The surface this antibody covers on UPF0237 protein BN140_2430 is a stretch of β-strands bordered by helix and loops. The strands mix hydrophobic and positively charged side chains, while the neighboring helix carries acidic ones.

The target sequence is: MSKTIITVVGKDAVGIIAKICTYLADNRVNVEDISQTIVQGYFNMMMIVDTSGSSKPYAGMVTELEDLGDEIGVKIRCQREDIFTKMHRI

The starting antibody Fv is: VH: EVQLVESGGGLVQPGGSLRLSCAASGFTIYKQWMHWVRQAPGKGLEWVASIFPAIGLPSYADSVKGRFTISADTSKNTAYLQMNSLRAEDTAVYYCARESDSVDEDSDDVYRILYWGQGTLVTVSS VL: DIQMTQSPSSLSASVGDRVTITCRASQSDISYLAWYQQKPGKAPKLLIYSTSSLQSGVPSRFSGSRSGTDFTLTISSLQPEDFATYYCQQENFALLRLTFGQGTKVEIK

Every structure here is computed, and each change in binding reflects how a model rates that variant's interface, not a measurement. Binder residues are marked HC (heavy chain) or LC (light chain), and unmarked residues belong to the target. Numbering runs sequentially along each chain. Each variant is built on, and compared with, the best design so far.

The first variant has isoleucine in place of HC Tyr111 and valine in place of LC Phe93. The tyrosine, in CDR-H3, hydrogen-bonds to Glu66 and rests against Arg77, and the phenylalanine, in CDR-L3, lies across Thr7, Val9, Lys75 and Arg77. Predicted affinity decreases. No reliable pose emerges, so it is only a guess that the rings cover the strands better than their smaller replacements.

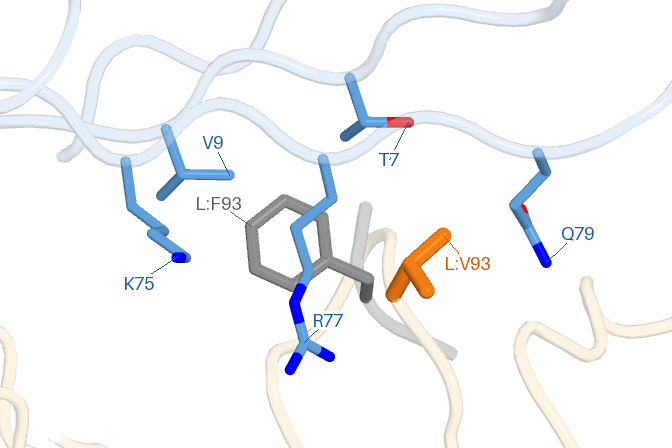
Valine in place of LC Phe93 near Thr7, Val9, Lys75 and Arg77, with the old side chain gray, the new one orange and target residues blue. These views use one predicted model apiece and draw its polar contacts as dashes; the description keeps to bonds found in a majority of the models.

Next comes tryptophan in place of HC Val103, which touches Val62 on the helix, along with serine in place of LC Phe93. The predicted effect is negative, and the model cannot place the antibody with confidence. Serine may offer too little hydrophobic surface, or tryptophan may crowd the helix.

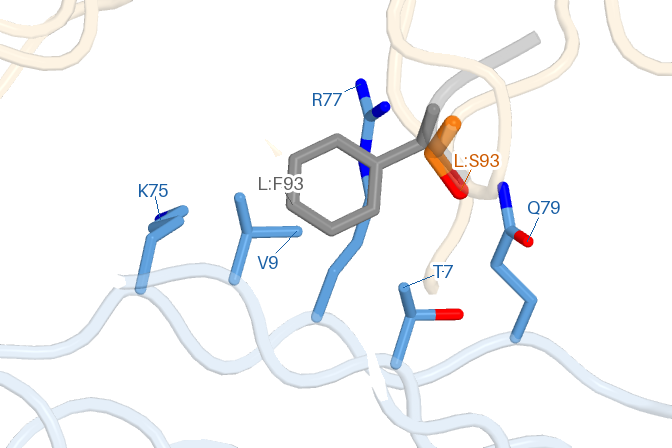
Serine in place of LC Phe93, with Thr7, Val9, Lys75 and Arg77.

Serine in place of LC Phe93 is then paired with tyrosine in place of LC Leu96, which sits against Val9. Predicted affinity decreases sharply. The pose is again uncertain, but both edits alter residues that cover Val9, and disturbing them together may be especially costly.

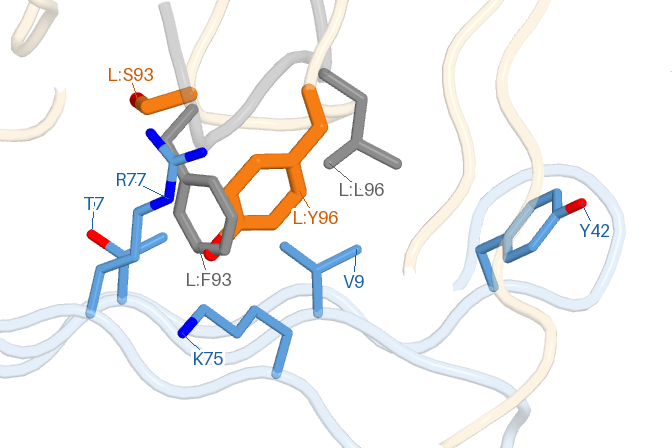
Serine in place of LC Phe93 and tyrosine in place of LC Leu96, around Val9, Tyr42 and Arg77.

Another variant puts histidine in place of HC Lys31 and arginine in place of HC Glu99. The lysine, in CDR-H1, forms a salt bridge with Asp70, and the glutamate, in CDR-H3, forms one with Arg77. The effect on predicted binding is negative, with no dependable structure to inspect. Charge is a plausible cause, since histidine is mostly neutral and arginine would face its own kind.

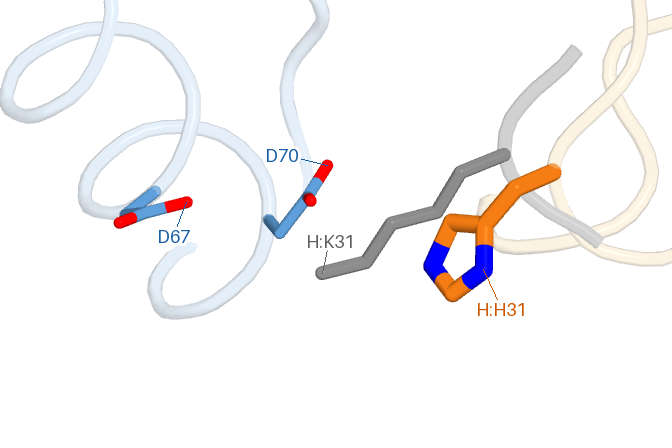
Histidine in place of HC Lys31, beside Asp67 and Asp70.

Now take tyrosine in place of HC Asp109 and glycine in place of LC Ser31. The aspartate hydrogen-bonds to Tyr58 and the Arg80 backbone and touches Gln79, while the serine only grazes the target. Predicted affinity is essentially unchanged. The tyrosine settles against Ala59 and Val62, and HC Ser102 gains a hydrogen bond to Glu66, perhaps offsetting the aspartate's lost bonds and a lost salt bridge between HC Asp101 and Arg77.

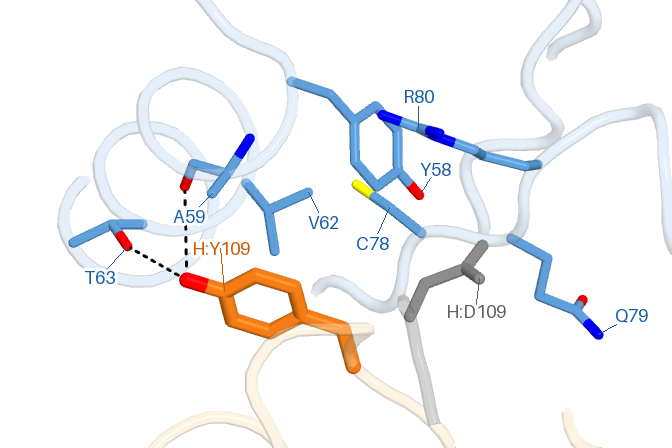
Tyrosine in place of HC Asp109, with Tyr58, Ala59, Val62 and Arg80.

In the light chain, phenylalanine goes in place of LC Ile30, which brushes His88, and arginine in place of LC Glu91, a salt-bridge partner of Arg77. The predicted effect is neutral. The arginine puts a positive charge close to Arg77, but the phenylalanine reaches Ile5 and Met46. New hydrophobic contact may pay for the repulsion, or this salt bridge may matter little.

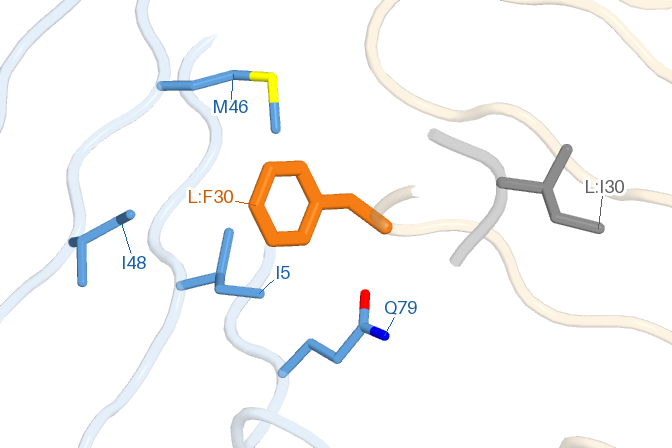
Phenylalanine in place of LC Ile30 near Ile5 and Met46, with the old binder overlaid on the new pose.

In CDR-H2, a variant has valine in place of HC Ile55, which lies on Gly73, Val74 and Lys75, and tyrosine in place of HC Leu57, which touches Val9 and Tyr42. Predicted affinity holds steady. The antibody shifts, with valine meeting Gly10 and Val74 and tyrosine adding a hydrogen bond to Asn44 while keeping leucine's partners. Both can still bury hydrophobic surface, which probably explains the tolerance.

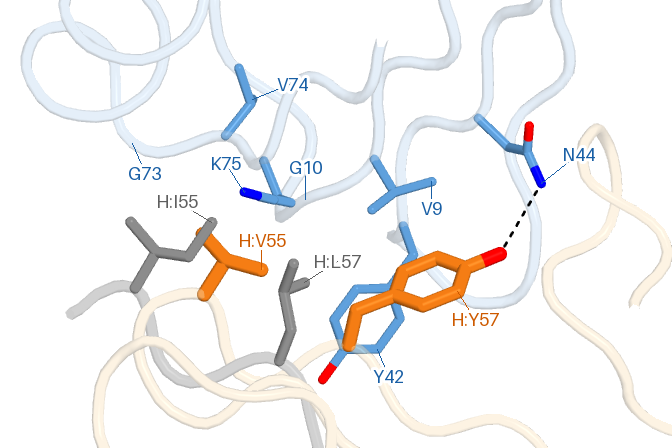
Valine in place of HC Ile55 and tyrosine in place of HC Leu57, with Val9, Tyr42, Asn44 and Val74.

What about isoleucine in place of both HC Pro58, which leans on Tyr42, and LC Phe93, which spans the strands? There is no real change in predicted affinity. HC Ile58 makes a backbone hydrogen bond to Tyr42, while LC Ile93 keeps Thr7 and Arg77 and bonds to Asn44 through its backbone. A sizable hydrophobic side chain can apparently stand in for the ring, at least alongside this second edit.

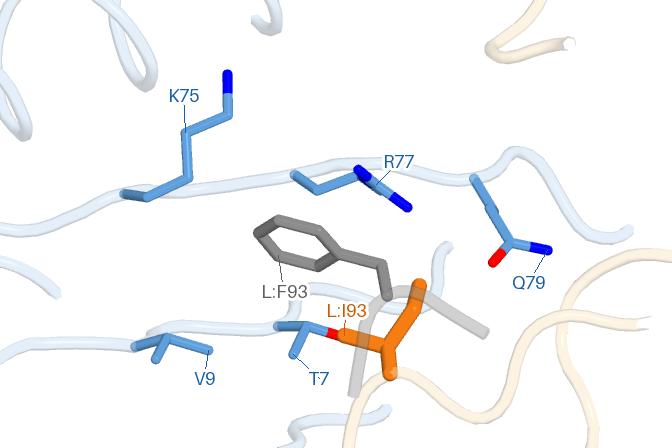
Isoleucine in place of LC Phe93, with Thr7, Val9, Lys75 and Arg77.

The next edits are tyrosine in place of HC Phe52, which rests on Lys75, and tyrosine in place of HC Asp101, which forms salt bridges with Lys75 and Arg77. Predicted affinity increases, and both edits are carried forward. In a shifted pose, HC Tyr52 keeps Lys75 and hydrogen-bonds to Glu66, HC Tyr101 meets Val62, and HC Lys31 gains a salt bridge with Asp67. A closer fit to the helix seems to outweigh the aspartate's lost bridges.

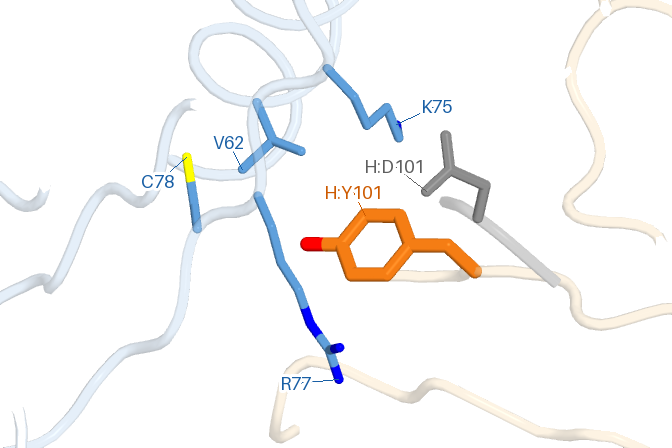
Tyrosine in place of HC Asp101, with Val62, Lys75 and Arg77.

On this background comes asparagine in place of HC Ile55, now touching Asp70 as well as Gly73, Val74 and Lys75, plus aspartate in place of HC Ser107, whose backbone bonds to Arg80. The predicted effect is strongly negative, and the pose becomes unreliable. Since valine is tolerated at HC position 55, a polar group on this hydrophobic spot is a reasonable suspect, though the added charge in an already acidic CDR-H3 could contribute.

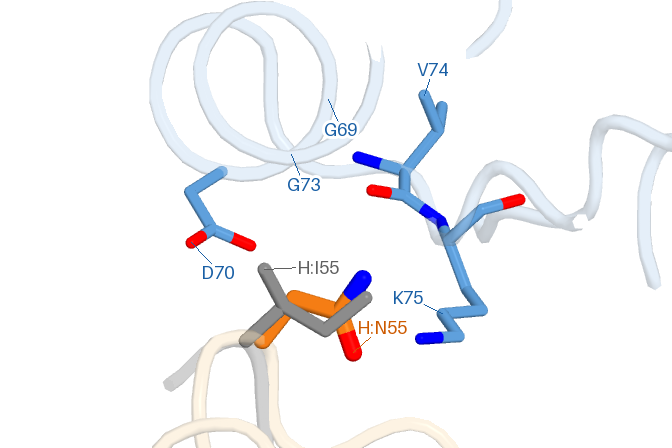
Asparagine in place of HC Ile55, beside Asp70, Gly73, Val74 and Lys75.

CDR-L1 receives glutamate in place of LC Asp29, which now has no lasting contact, and histidine in place of LC Tyr32, which touches Gln79. Predicted affinity stays about level. Neither new residue engages the target consistently, suggesting that the tyrosine's contact is dispensable.

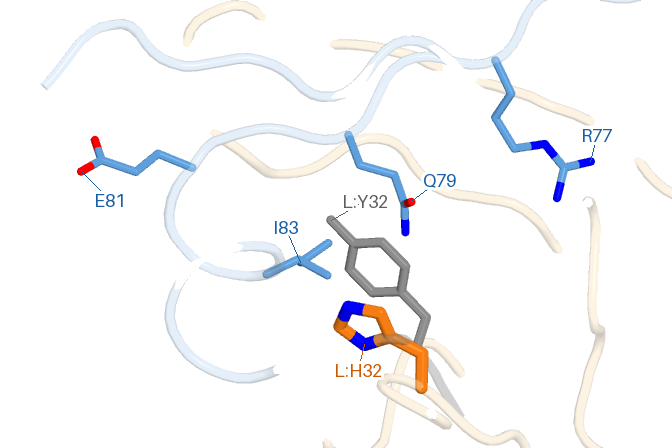
Histidine in place of LC Tyr32, near Arg77 and Gln79.

Another variant has tyrosine in place of both HC Lys31, which bridges Asp67 and Asp70, and LC Phe93, still lying across the strands. A large decrease in predicted affinity follows, with no trustworthy pose. The first edit removes a charge facing the acidic helix, and the second adds a hydroxyl that may be hard to bury. Either could be responsible.

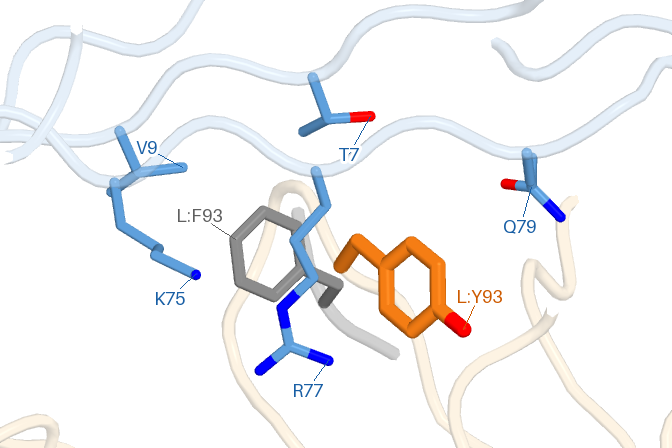
Tyrosine in place of LC Phe93, with Thr7, Val9, Lys75 and Arg77.

Then aspartate goes in place of HC Tyr52, the partner of Glu66 and Lys75, and asparagine in place of LC Ala94, whose backbone bonds to Asn44. Predicted affinity decreases. The asparagine preserves that bond, and the aspartate forms a salt bridge with Lys75 but gives up Glu66. Here a matching charge may be worth less than a ring against the lysine's hydrocarbon stem.

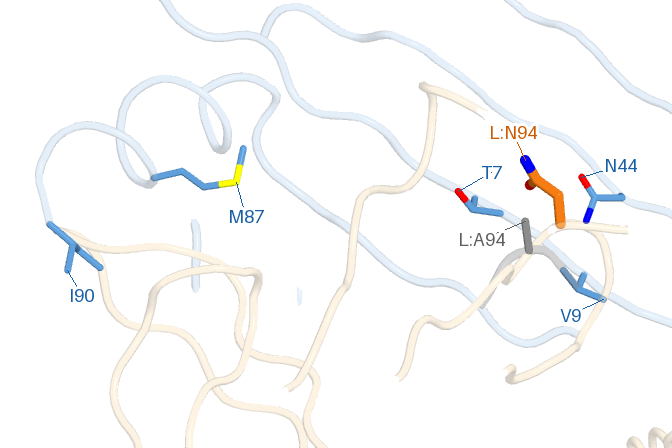
Asparagine in place of LC Ala94, near Thr7, Val9 and Asn44.

Consider leucine in place of LC Asp29, which makes no stable contact, with histidine in place of LC Phe93 on the strands. The predicted effect is negative. Leucine finds no partner, while histidine keeps Thr7 and hydrogen-bonds to Arg77 but loses Val9 and Lys75. Isoleucine loses those too without a net penalty, so histidine's polarity is a likelier cause than the missing contacts alone.

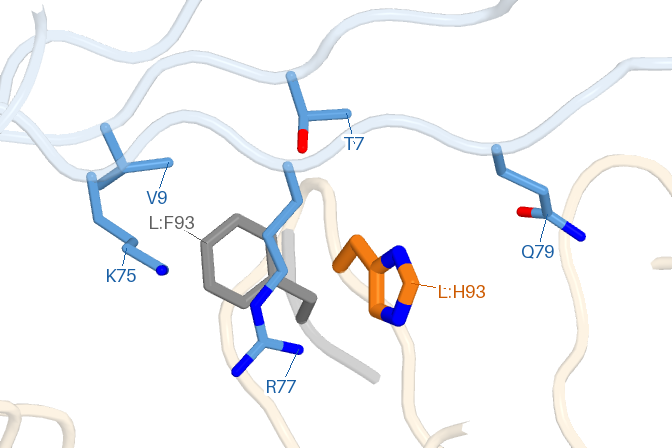
Histidine in place of LC Phe93, with Thr7, Val9, Lys75 and Arg77.

Back in the heavy chain, aspartate goes in place of HC Trp33, which lies against Lys75, and threonine in place of HC Pro58, whose backbone bonds to Tyr42. Predicted affinity increases substantially, and this becomes the best design so far. The aspartate forms salt bridges with Lys75 and Arg77, while the threonine only skims Tyr42. The edits are not tested apart, but the likely gain is pairing those charges while HC Tyr52 still covers Lys75.

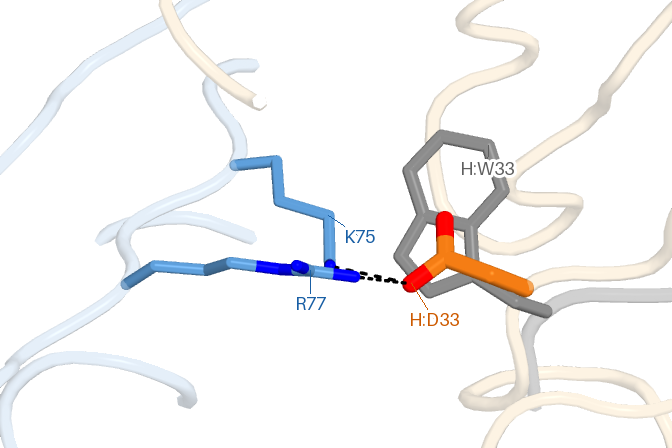
Aspartate in place of HC Trp33, with Lys75 and Arg77.

The following variant adds arginine in place of HC Lys31, the partner of Asp67 and Asp70, and threonine in place of HC Asp109, which contacts Tyr58, Gln79 and Arg80. The predicted effect is positive, and both edits stay. As the pose shifts, arginine extends the salt bridges to Glu66, threonine keeps the hydrogen bond to Tyr58, and HC Tyr101 gains one to Glu66. Arginine's broad charged tip plausibly suits a cluster of acids.

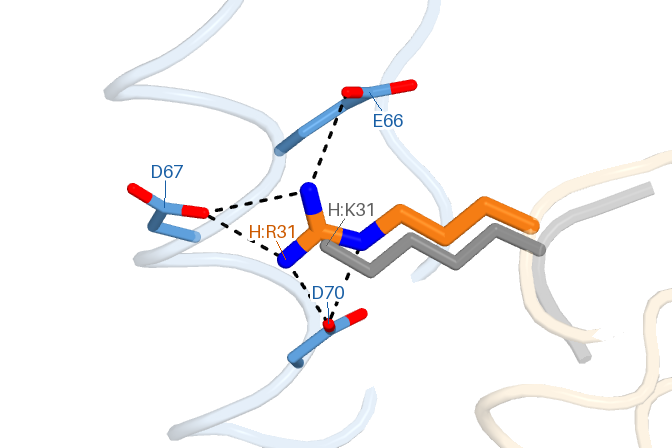
Arginine in place of HC Lys31, with Glu66, Asp67 and Asp70.

A further variant has leucine in place of HC Tyr30, which rests on Asp70, and glycine in place of HC Tyr52, which rests on Lys75. Predicted affinity decreases steeply. Neither replacement holds a contact, and HC Arg31 no longer lies snugly against Glu66. The rings probably help seat these loops around the salt bridges.

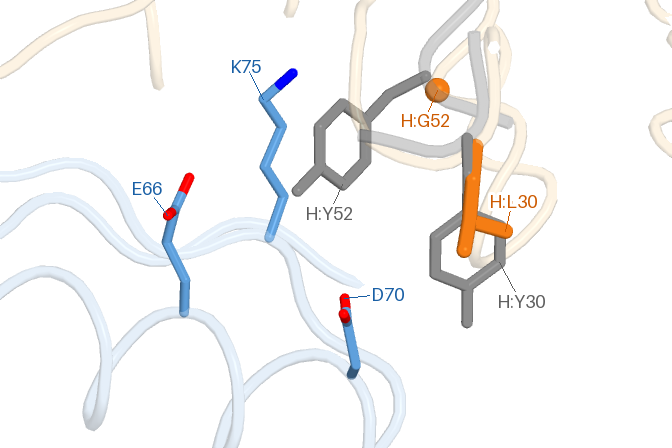
Glycine in place of HC Tyr52 and leucine in place of HC Tyr30, with Glu66, Asp70 and Lys75.

The best design overall carries HC Arg31, Asp33, Tyr52, Thr58, Tyr101 and Thr109, with the light chain unchanged. Its interface is confidently modelled, and its predicted affinity is far above that of the start.

Its sequence is: VH: EVQLVESGGGLVQPGGSLRLSCAASGFTIYRQDMHWVRQAPGKGLEWVASIYPAIGLTSYADSVKGRFTISADTSKNTAYLQMNSLRAEDTAVYYCARESYSVDEDSDTVYRILYWGQGTLVTVSS VL: DIQMTQSPSSLSASVGDRVTITCRASQSDISYLAWYQQKPGKAPKLLIYSTSSLQSGVPSRFSGSRSGTDFTLTISSLQPEDFATYYCQQENFALLRLTFGQGTKVEIK

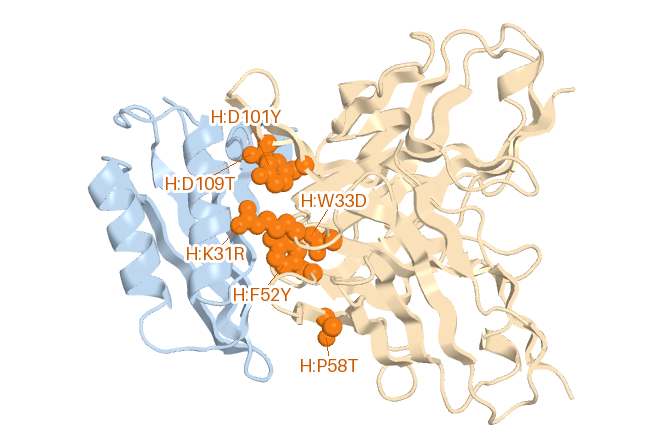
The final complex, with the target pale blue, the binder pale orange and side chains that differ from the start as orange spheres.

On this target, the predictions favor matching two charged patches. The helix's Glu66, Asp67 and Asp70 call for a positive side chain at HC position 31, with arginine in the best design. Lys75 and Arg77 on the strand call for acids, supplied by HC Asp33, HC Glu99 and LC Glu91, though not every salt bridge appears essential.

Around those charges, the predictions favor rings at HC positions 30, 52 and 101, against Asp70, Lys75 and the Val62 side of the helix. They also favor hydrophobic side chains at HC position 55 by Val74, at LC position 93 over Thr7 and Arg77, and at LC position 96 on Val9. HC positions 58 and 109 and parts of CDR-L1 look more permissive.

Because the edits come in pairs, these preferences are inferences. The changes to avoid, going by the predictions, are removing the charge at HC position 31, losing the ring at HC position 52, making HC position 55 polar, and putting a small or polar side chain at LC position 93.